# Mutating a nanobody against a DnaA N-terminal domain-containing protein

A largely β-strand surface, mixing acidic, basic and neutral side chains, is where the starting nanobody sits on its target, a DnaA N-terminal domain-containing protein from Alphaproteobacteria. All structures and binding effects described here are computed, and none is measured.

Target: MTRNAWHILKDDQSVTVTRRVPARFDVESEAVLPLGDKLRVAQQVRQDLWRALQNQRGFSPVVEVREQGGQLSIRAGGQCDRIVARRALEARIADVLNDSGKRARWVRFARLRNGGSHV

Starting nanobody: QVQLQESGGGLVQPGGSLRLSCAASGLTSSLKIMGWFRQAPGKEREFVAMIRLLTGRTDYADSVKGRFTISRDNGKNTVYLQMDSLKPEDTAVYYCAAMEGLSSDFGNEDKYDSWGQGTQVTVSS

Backbone model:
């Protein structure tokens, strides 16, 4: 599949989703979440980053999700062909990662197996 | 404003251990990275280790990997550098540094916003 394809890079403890290889963070922010499916978190964060930064020329999202210390450690941001006002761009990324509604959705969607659902 | 205060330096024999501490005070809520640099006599200051304060992710200079460990104390804005298997070439003034933003160029001292005054580590028989 090459249509709008994303590269998924995995190792034992991490998943990285990136359009371009090698993955690189020209700008980034970070967050922690409860344990859950790493790929689902990465895809949800990528989608929300893409939407929030769609007007940023040359921005290509990169999301790395790693299991560390009983939590998910998230690096989110990406490659940017031209960086103007780095701190402002990184603040926009941080706003996405700190949005409580988005975080709740990411956690819910990434719930690991053996979690029950209630009706 | 952020103030950094190092402690724990001293004289130690080769193969010995020391633990450095760096306490941050002031407007510390903006800090994202804390780390250690060192400067040996007649040399440029060089990166040693860093830790991301939110996630606990670390990185190290190749020369200290496997011998040094950076860690943090939750809620106290203190980081530590545990130095094991010390060698004479580890002799230097060790500086604590802090950065308000994230950067993949964390080994570049120009990225750090705050610095301690340094603590001497001497490894000698």
């Amino acid at each position: 599949m090459t249509r709008n394809a994303w590269h998924i890079l995995k190792d034992d403890q991490s998943v990285t989703v990136t359009r371009r290889v090698p993955a690189r963070f020209d700008v980034e922010s970070e967050a922690v979440l409860p344990l859950g499916d790493k790929l689902r978190v990465a895809q949800q964060v990528r989608q929300d980053l893409w939407r929030a930064l769609q007007n940023q020329r040359g921005f290509s999202p990169v999301v790395e999700v790693r299991e560390q210390g009983g939590q998910l450690s998230i690096r989110a941001g990406g490659q940017c062909d031209r960086i103007v006002a780095r701190r402002a761009l990184e603040a926009r990324i941080a706003d996405v990662l700190n949005d409580s509604g988005k975080r709740a959705r990411w956690v819910r969607f990434a719930r690991l197996r053996n979690g029950g659902s209630h009706v | 404003q952020v103030q950094l205060q190092e402690s724990g330096g001293g004289l130690v024999q080769p193969g010995g251990s020391l633990r450095l501490s760096c306490a941050a005070s002031g407007l510390t809520s903006s800090l994202k990275i804390m780390g250690w640099f060192r400067q040996a006599p007649g040399k440029e200051r060089e990166f040693v280790a860093m830790i991301r304060l939110l996630t606990g992710r670390t990185d190290y200079a190749d020369s200290v990997k496997g011998r040094f460990t950076i860690s943090r104390d939750n809620g106290k804005n203190t980081v530590y550098l545990q130095m094991d298997s010390l060698k004479p070439e580890d002799t230097a003034v060790y500086y604590c540094a802090a950065m308000e933003g994230l950067s993949s160029d964390f080994g570049n001292e120009d990225k750090y916003d705050s610095w301690g005054q340094g603590t001497q580590v001497t490894v000698s028989s």

Numbering runs sequentially along each chain, without an antibody scheme. Each step mutates the incumbent, the best nanobody so far, and is compared with it.

## Step 1: R57->E

R57 in CDR2 forms a salt bridge with target E64, hydrogen-bonds to S73 and lies against R66, Q68 and R75. Reversing its charge is computed to be unfavorable, and no reliable pose emerges. Despite the neighboring target arginines, glutamate may be a poor substitute because it loses both reach and the attraction to E64.

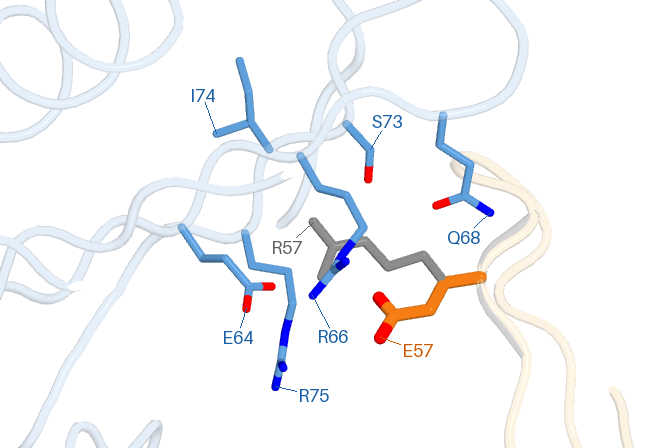
R57->E overlaid on the incumbent's pose near target E64, R66, S73 and R75, with the old side chain gray, the new one orange and target residues blue. Dashes in these pictures mark polar contacts in a single prediction; only those that persist from model to model count as bonds in the text.

## Step 2: R52->D, L102->R, S104->V

R52 in CDR2 pairs with target E28 and E30. In CDR3, L102 rests on target E28, S29 and E30, while S104 grazes F25 and E28. The modelled interaction gets weaker, and the placement becomes uncertain. Aspartate facing two glutamates is a plausible cause, though it is not tested alone.

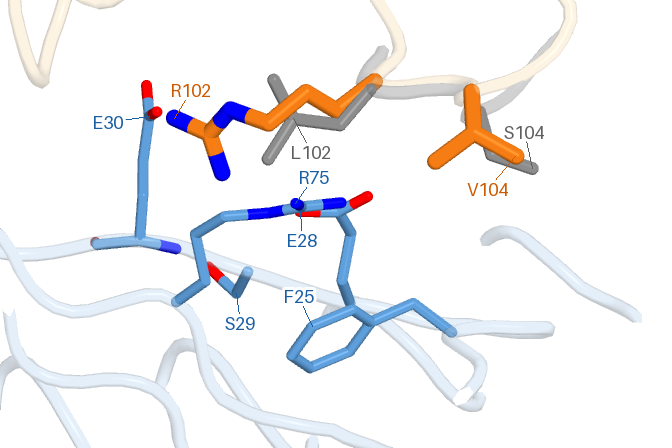
S104->V and L102->R overlaid on the incumbent's pose beside target F25, E28, S29 and E30.

## Step 3: K32->L, L54->D, G101->S

L54 in CDR2 leans on target E30 and A31; K32 and G101 have no lasting contacts. The predicted effect is negative, with no dependable pose. D54 may be repelled by target E30.

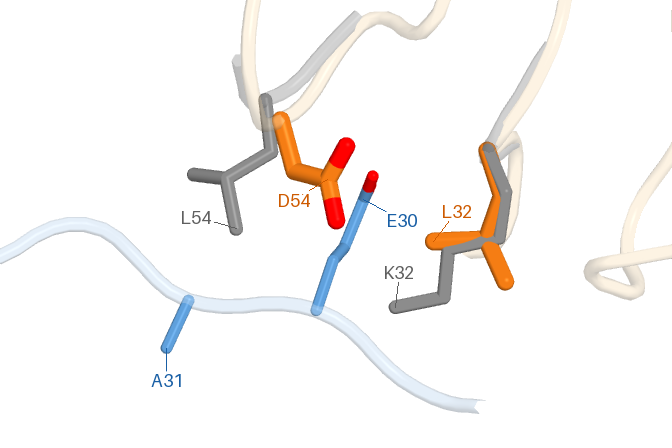
L54->D and K32->L overlaid on the incumbent's pose, with target E30 and A31.

## Step 4: R52->N, T55->D, R57->H, G101->I

Both CDR2 arginines are replaced, along with the noncontacting G101 and with T55, which touches target E30, V32 and S73. The set is predicted to destabilize the complex, and its geometry is unresolved. Removing the salt bridges while adding an acid near target E30 probably spoils the charge match.

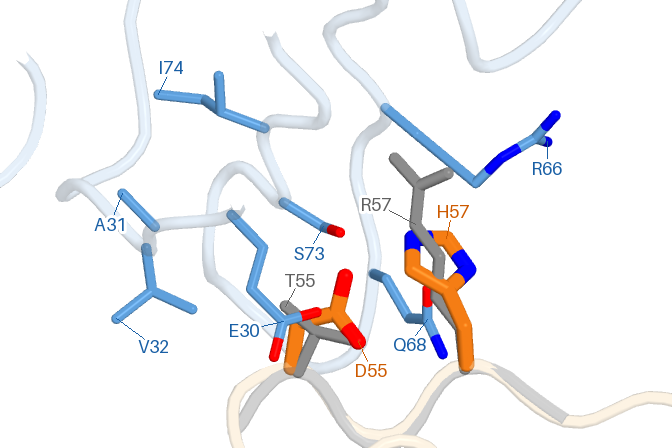
R57->H and T55->D overlaid on the incumbent's pose near target E30, V32, R66 and S73.

## Step 5: R52->S, G56->A, E100->V

R52 bridges target E28 and E30, the G56 backbone hydrogen-bonds to target Q68, and E100 has no steady partner. The combination is computed to be unfavorable and yields no trustworthy pose. Nothing introduced replaces the positive charge of R52, which may explain the loss.

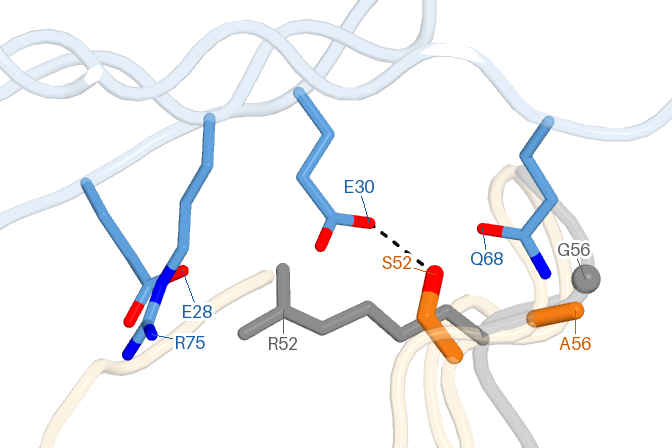
R52->S and G56->A with target E28, E30, Q68 and R75.

## Step 6: R52->S, L54->W, G56->Y, L102->G

These mutations affect the R52 salt bridges, the G56 link to target Q68, and both leucines flanking target E30. Again the predicted effect is negative and the pose uncertain. Lost charge, crowding in CDR2 and lost packing in CDR3 could each contribute.

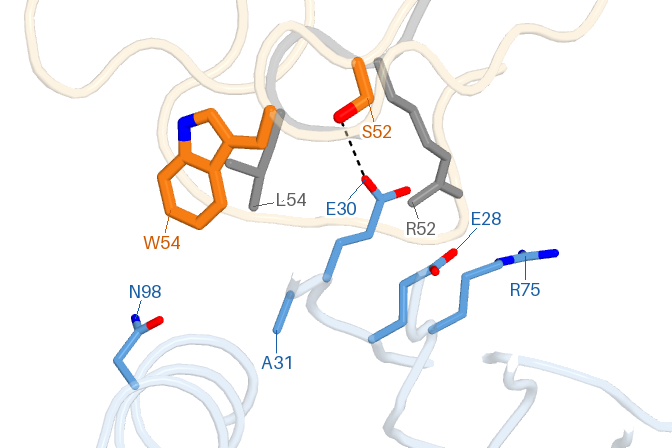
R52->S and L54->W with target E28, E30 and A31.

## Step 7: I33->R, R52->S, S103->G, F106->L

Of these residues only R52 engages the target steadily, at E28, E30 and R75; I33 lies in CDR1 and the other two in CDR3. The modelled interaction gets stronger, and this variant becomes the incumbent.

R33 now forms the salt bridges to target E28 and E30, while S52 hydrogen-bonds to E30. The G103 backbone bonds to target E28 and to the helical residues R86 and E90; L106 makes no steady contact. T55 gains a hydrogen bond to target E30, and G56 loses its bond to Q68. Unlike steps 5 and 6, this set supplies a replacement arginine, which plausibly makes S52 acceptable, although no mutation is isolated.

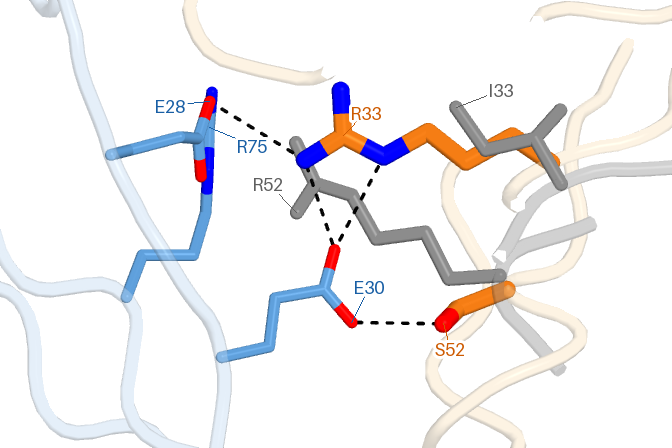
R52->S and I33->R with target E28, E30 and R75.

## Step 8: L106->Y

L106 has no persistent contact with the target. Tyrosine here is predicted to stabilize the complex and is carried forward. Y106 only brushes target E28 and R75, but the pose shifts: L54 settles against target E30, A31 and V32, T55 leaves the latter two, and R33 moves away from the like charge of target R75. The benefit therefore seems indirect.

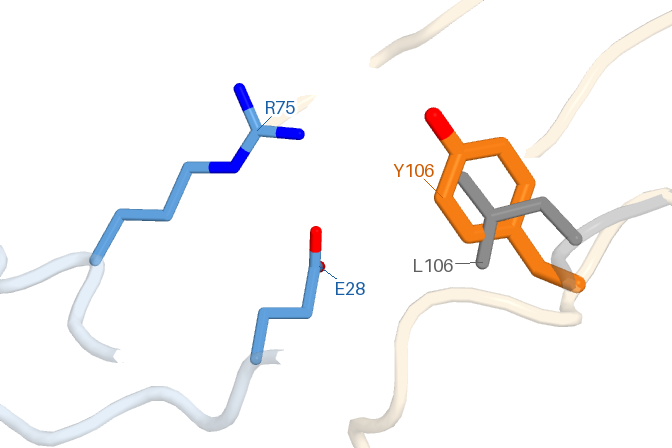
L106->Y near target E28 and R75, with the old nanobody overlaid on the new pose.

## Step 9: R33->N, L54->I, G103->A, S104->N

R33 holds the target's glutamate pair, L54 covers E30 through V32, and G103 now only skims E28 and E90. S104 hydrogen-bonds to target R86, E90 and the D26 backbone. The mutations are computed to be strongly unfavorable, leaving no credible pose. Neutralizing R33 and disturbing the S104 network are both likely costs.

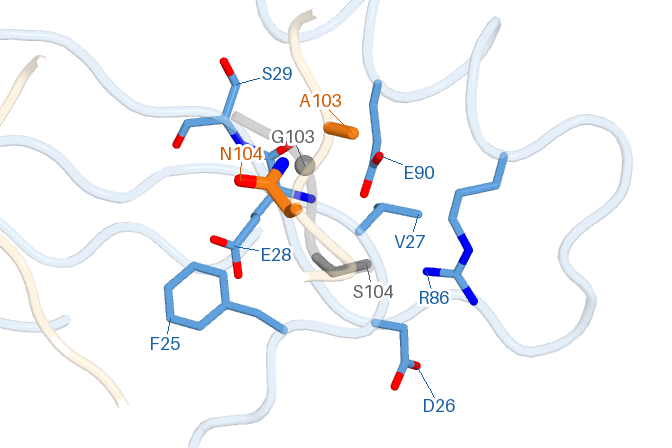
S104->N and G103->A overlaid on the incumbent's pose near target D26, E28, R86 and E90.

## Step 10: E109->P

E109 in CDR3 has no steady target partner. The predicted effect is essentially neutral, so the incumbent stays. Proline makes no lasting contact either, consistent with a position outside the interface.

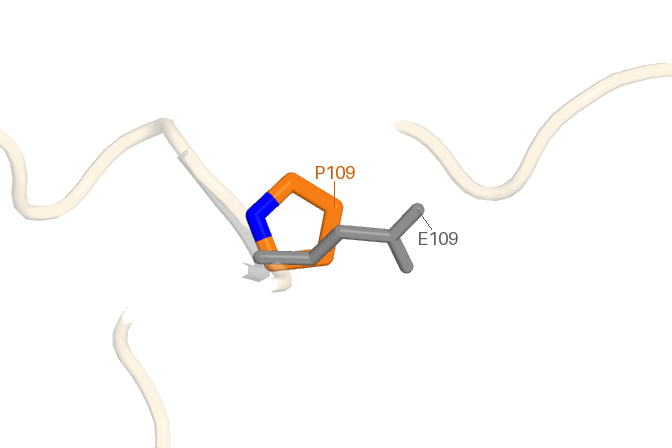
E109->P, with no target residue close enough to draw.

## Step 11: S29->G, D105->E, K111->Y

Nanobody S29 in CDR1 has no steady contact. In CDR3, D105 touches target R86 but lies near the acidic E90, and K111 sits near the similarly charged target R87. The predicted effect is positive, and all three mutations enter the incumbent.

E105 forms a salt bridge with target R86, Y111 lies against R87, and G29 stays out of contact. Glutamate's extra reach and the relief of two like-charge pairings probably help, but their shares cannot be separated.

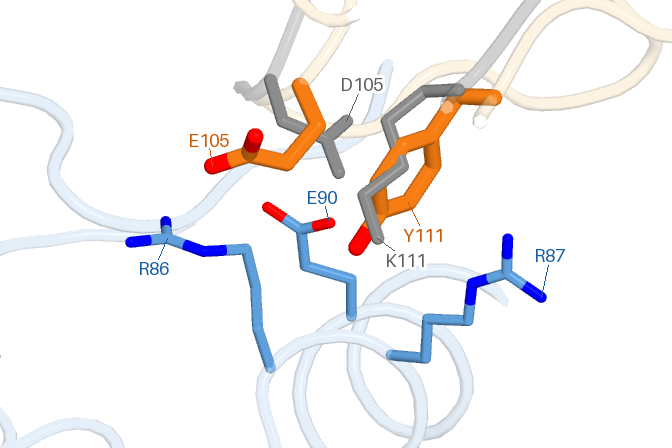
D105->E and K111->Y with target R86, R87 and E90.

## Step 12: T55->V, R57->L, L102->I, Y106->I

T55 hydrogen-bonds to target E30 and, through its backbone, Q68. By now R57 pairs with target E28 and E30, L102 rests on E30, and Y106 grazes E28. The modelled interaction gets much weaker, with no settled pose. Hydrocarbon side chains at 55 and 57 cannot reproduce the polar bonds to the glutamates, a likely penalty.

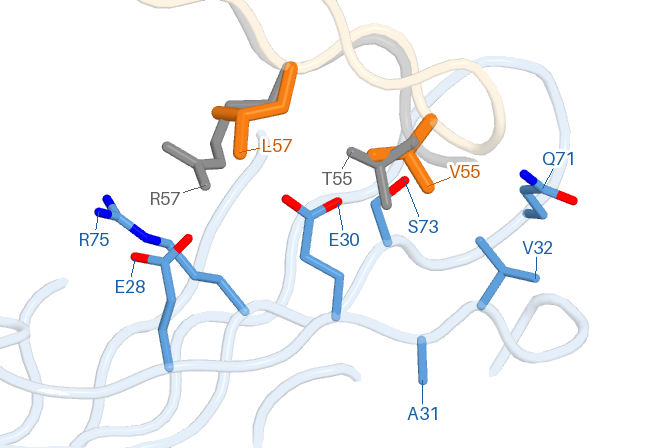
T55->V and R57->L overlaid on the incumbent's pose near target E28, E30, S73 and R75.

## Step 13: S52->V

S52 hydrogen-bonds to target E30. This single mutation is predicted to destabilize the complex sharply. V52 touches E30 without bonding to it, and both L54 and L102 lose their contact with that glutamate. The branched, nonpolar side chain apparently leaves the carboxylate short of a partner and disturbs the surrounding fit.

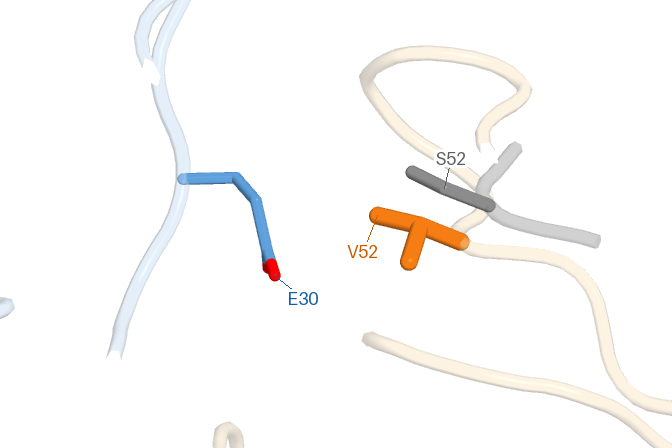
S52->V beside target E30.

## Step 14: T55->N, R57->Q, Y111->V

T55 bonds to target E30 and Q68, R57 bridges E28 and E30, and Y111 covers R87. The predicted effect is strongly negative, and no pose is convincing. Amides preserve polarity, but glutamine lacks arginine's charge, and valine offers target R87 less surface; either may matter.

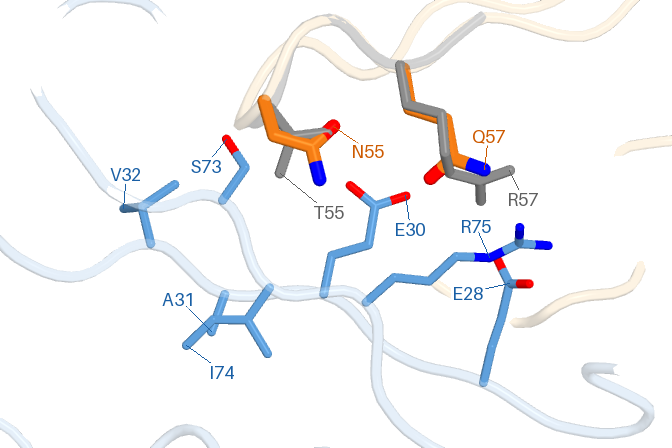
T55->N and R57->Q overlaid on the incumbent's pose near target E28, E30, S73 and R75.

## Step 15: R33->K, T55->S, G56->P, Y111->V

R33 and T55 both engage target E30, G56 lightly touches Q68, and Y111 meets R87. Together the mutations are computed to be highly unfavorable, with the placement in doubt. Proline may distort CDR2, so the conservative lysine and serine substitutions cannot be judged individually.

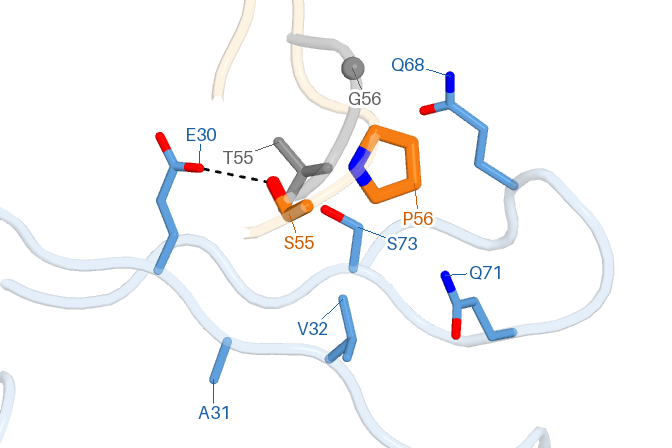
T55->S and G56->P with target E30, V32, Q68 and S73.

## Step 16: L54->I, L102->S, G103->Q, D110->Y

Both leucines contact target E30, with L54 also covering A31 and V32. G103 skims target E28 and E90, and D110 has no steady partner. The modelled interaction weakens greatly. I54 retains only target A31, S102 touches target S29 instead of E30, and Q103 and Y110 make marginal contacts with the helical region. Reduced packing around target E30 is a reasonable explanation, echoing step 13.

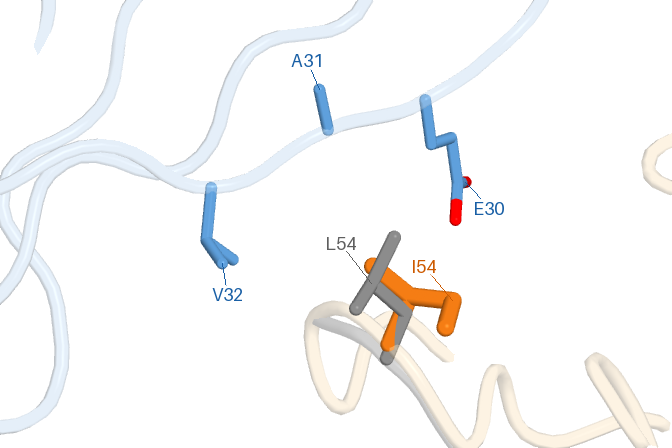
L54->I beside target E30, A31 and V32.

## Step 17: S104->D

S104 lies against target E28 and hydrogen-bonds to R86 and E90. Aspartate is predicted to destabilize the complex severely, and no reliable pose remains. Although target R86 could attract it, a larger, negative side chain between E28 and E90 probably fits poorly.

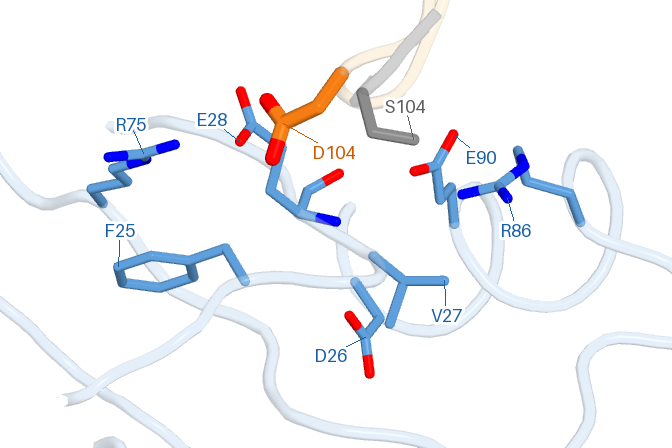
S104->D overlaid on the incumbent's pose near target E28, R86 and E90.

## The resulting nanobody

The best design is the incumbent from step 11, carrying S29->G, I33->R, R52->S, S103->G, D105->E, F106->Y and K111->Y. Its predicted binding is far better than that of the start, and its modelled interface is moderately confident.

Final sequence: QVQLQESGGGLVQPGGSLRLSCAASGLTGSLKRMGWFRQAPGKEREFVAMISLLTGRTDYADSVKGRFTISRDNGKNTVYLQMDSLKPEDTAVYYCAAMEGLGSEYGNEDYYDSWGQGTQVTVSS

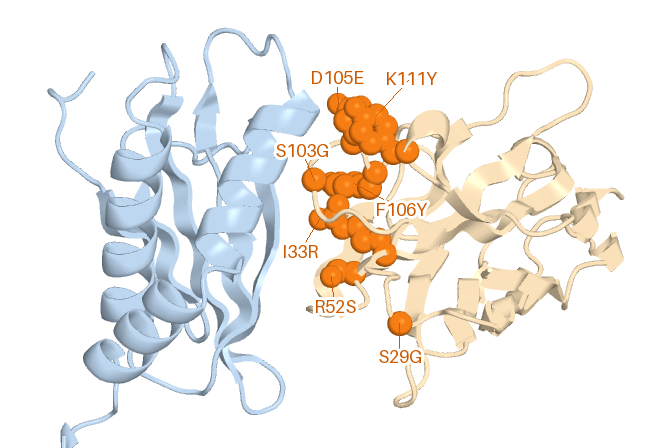
The final complex, with the target pale blue, the nanobody pale orange and side chains that differ from the start as orange spheres.

## What this target wants from a binder

The predictions favor surrounding target E28 and E30 with complementary groups: arginines at nanobody positions 33 and 57, hydroxyl side chains at 52 and 55, and leucines packing alongside at 54 and 102. At the target's helical patch, they favor serine at 104 bonding to R86 and E90, glutamate at 105 reaching R86, and tyrosine at 111 against R87. Tyrosine at 106 appears to help through the overall pose.

Single mutations argue most directly against valine at 52, aspartate at 104 and, in the starting design, glutamate at 57. The other preferences rest largely on contacts and combined mutations. These suggest avoiding acids beside the target's glutamates, removal of an arginine without a replacement, and loss of the packing around target E30.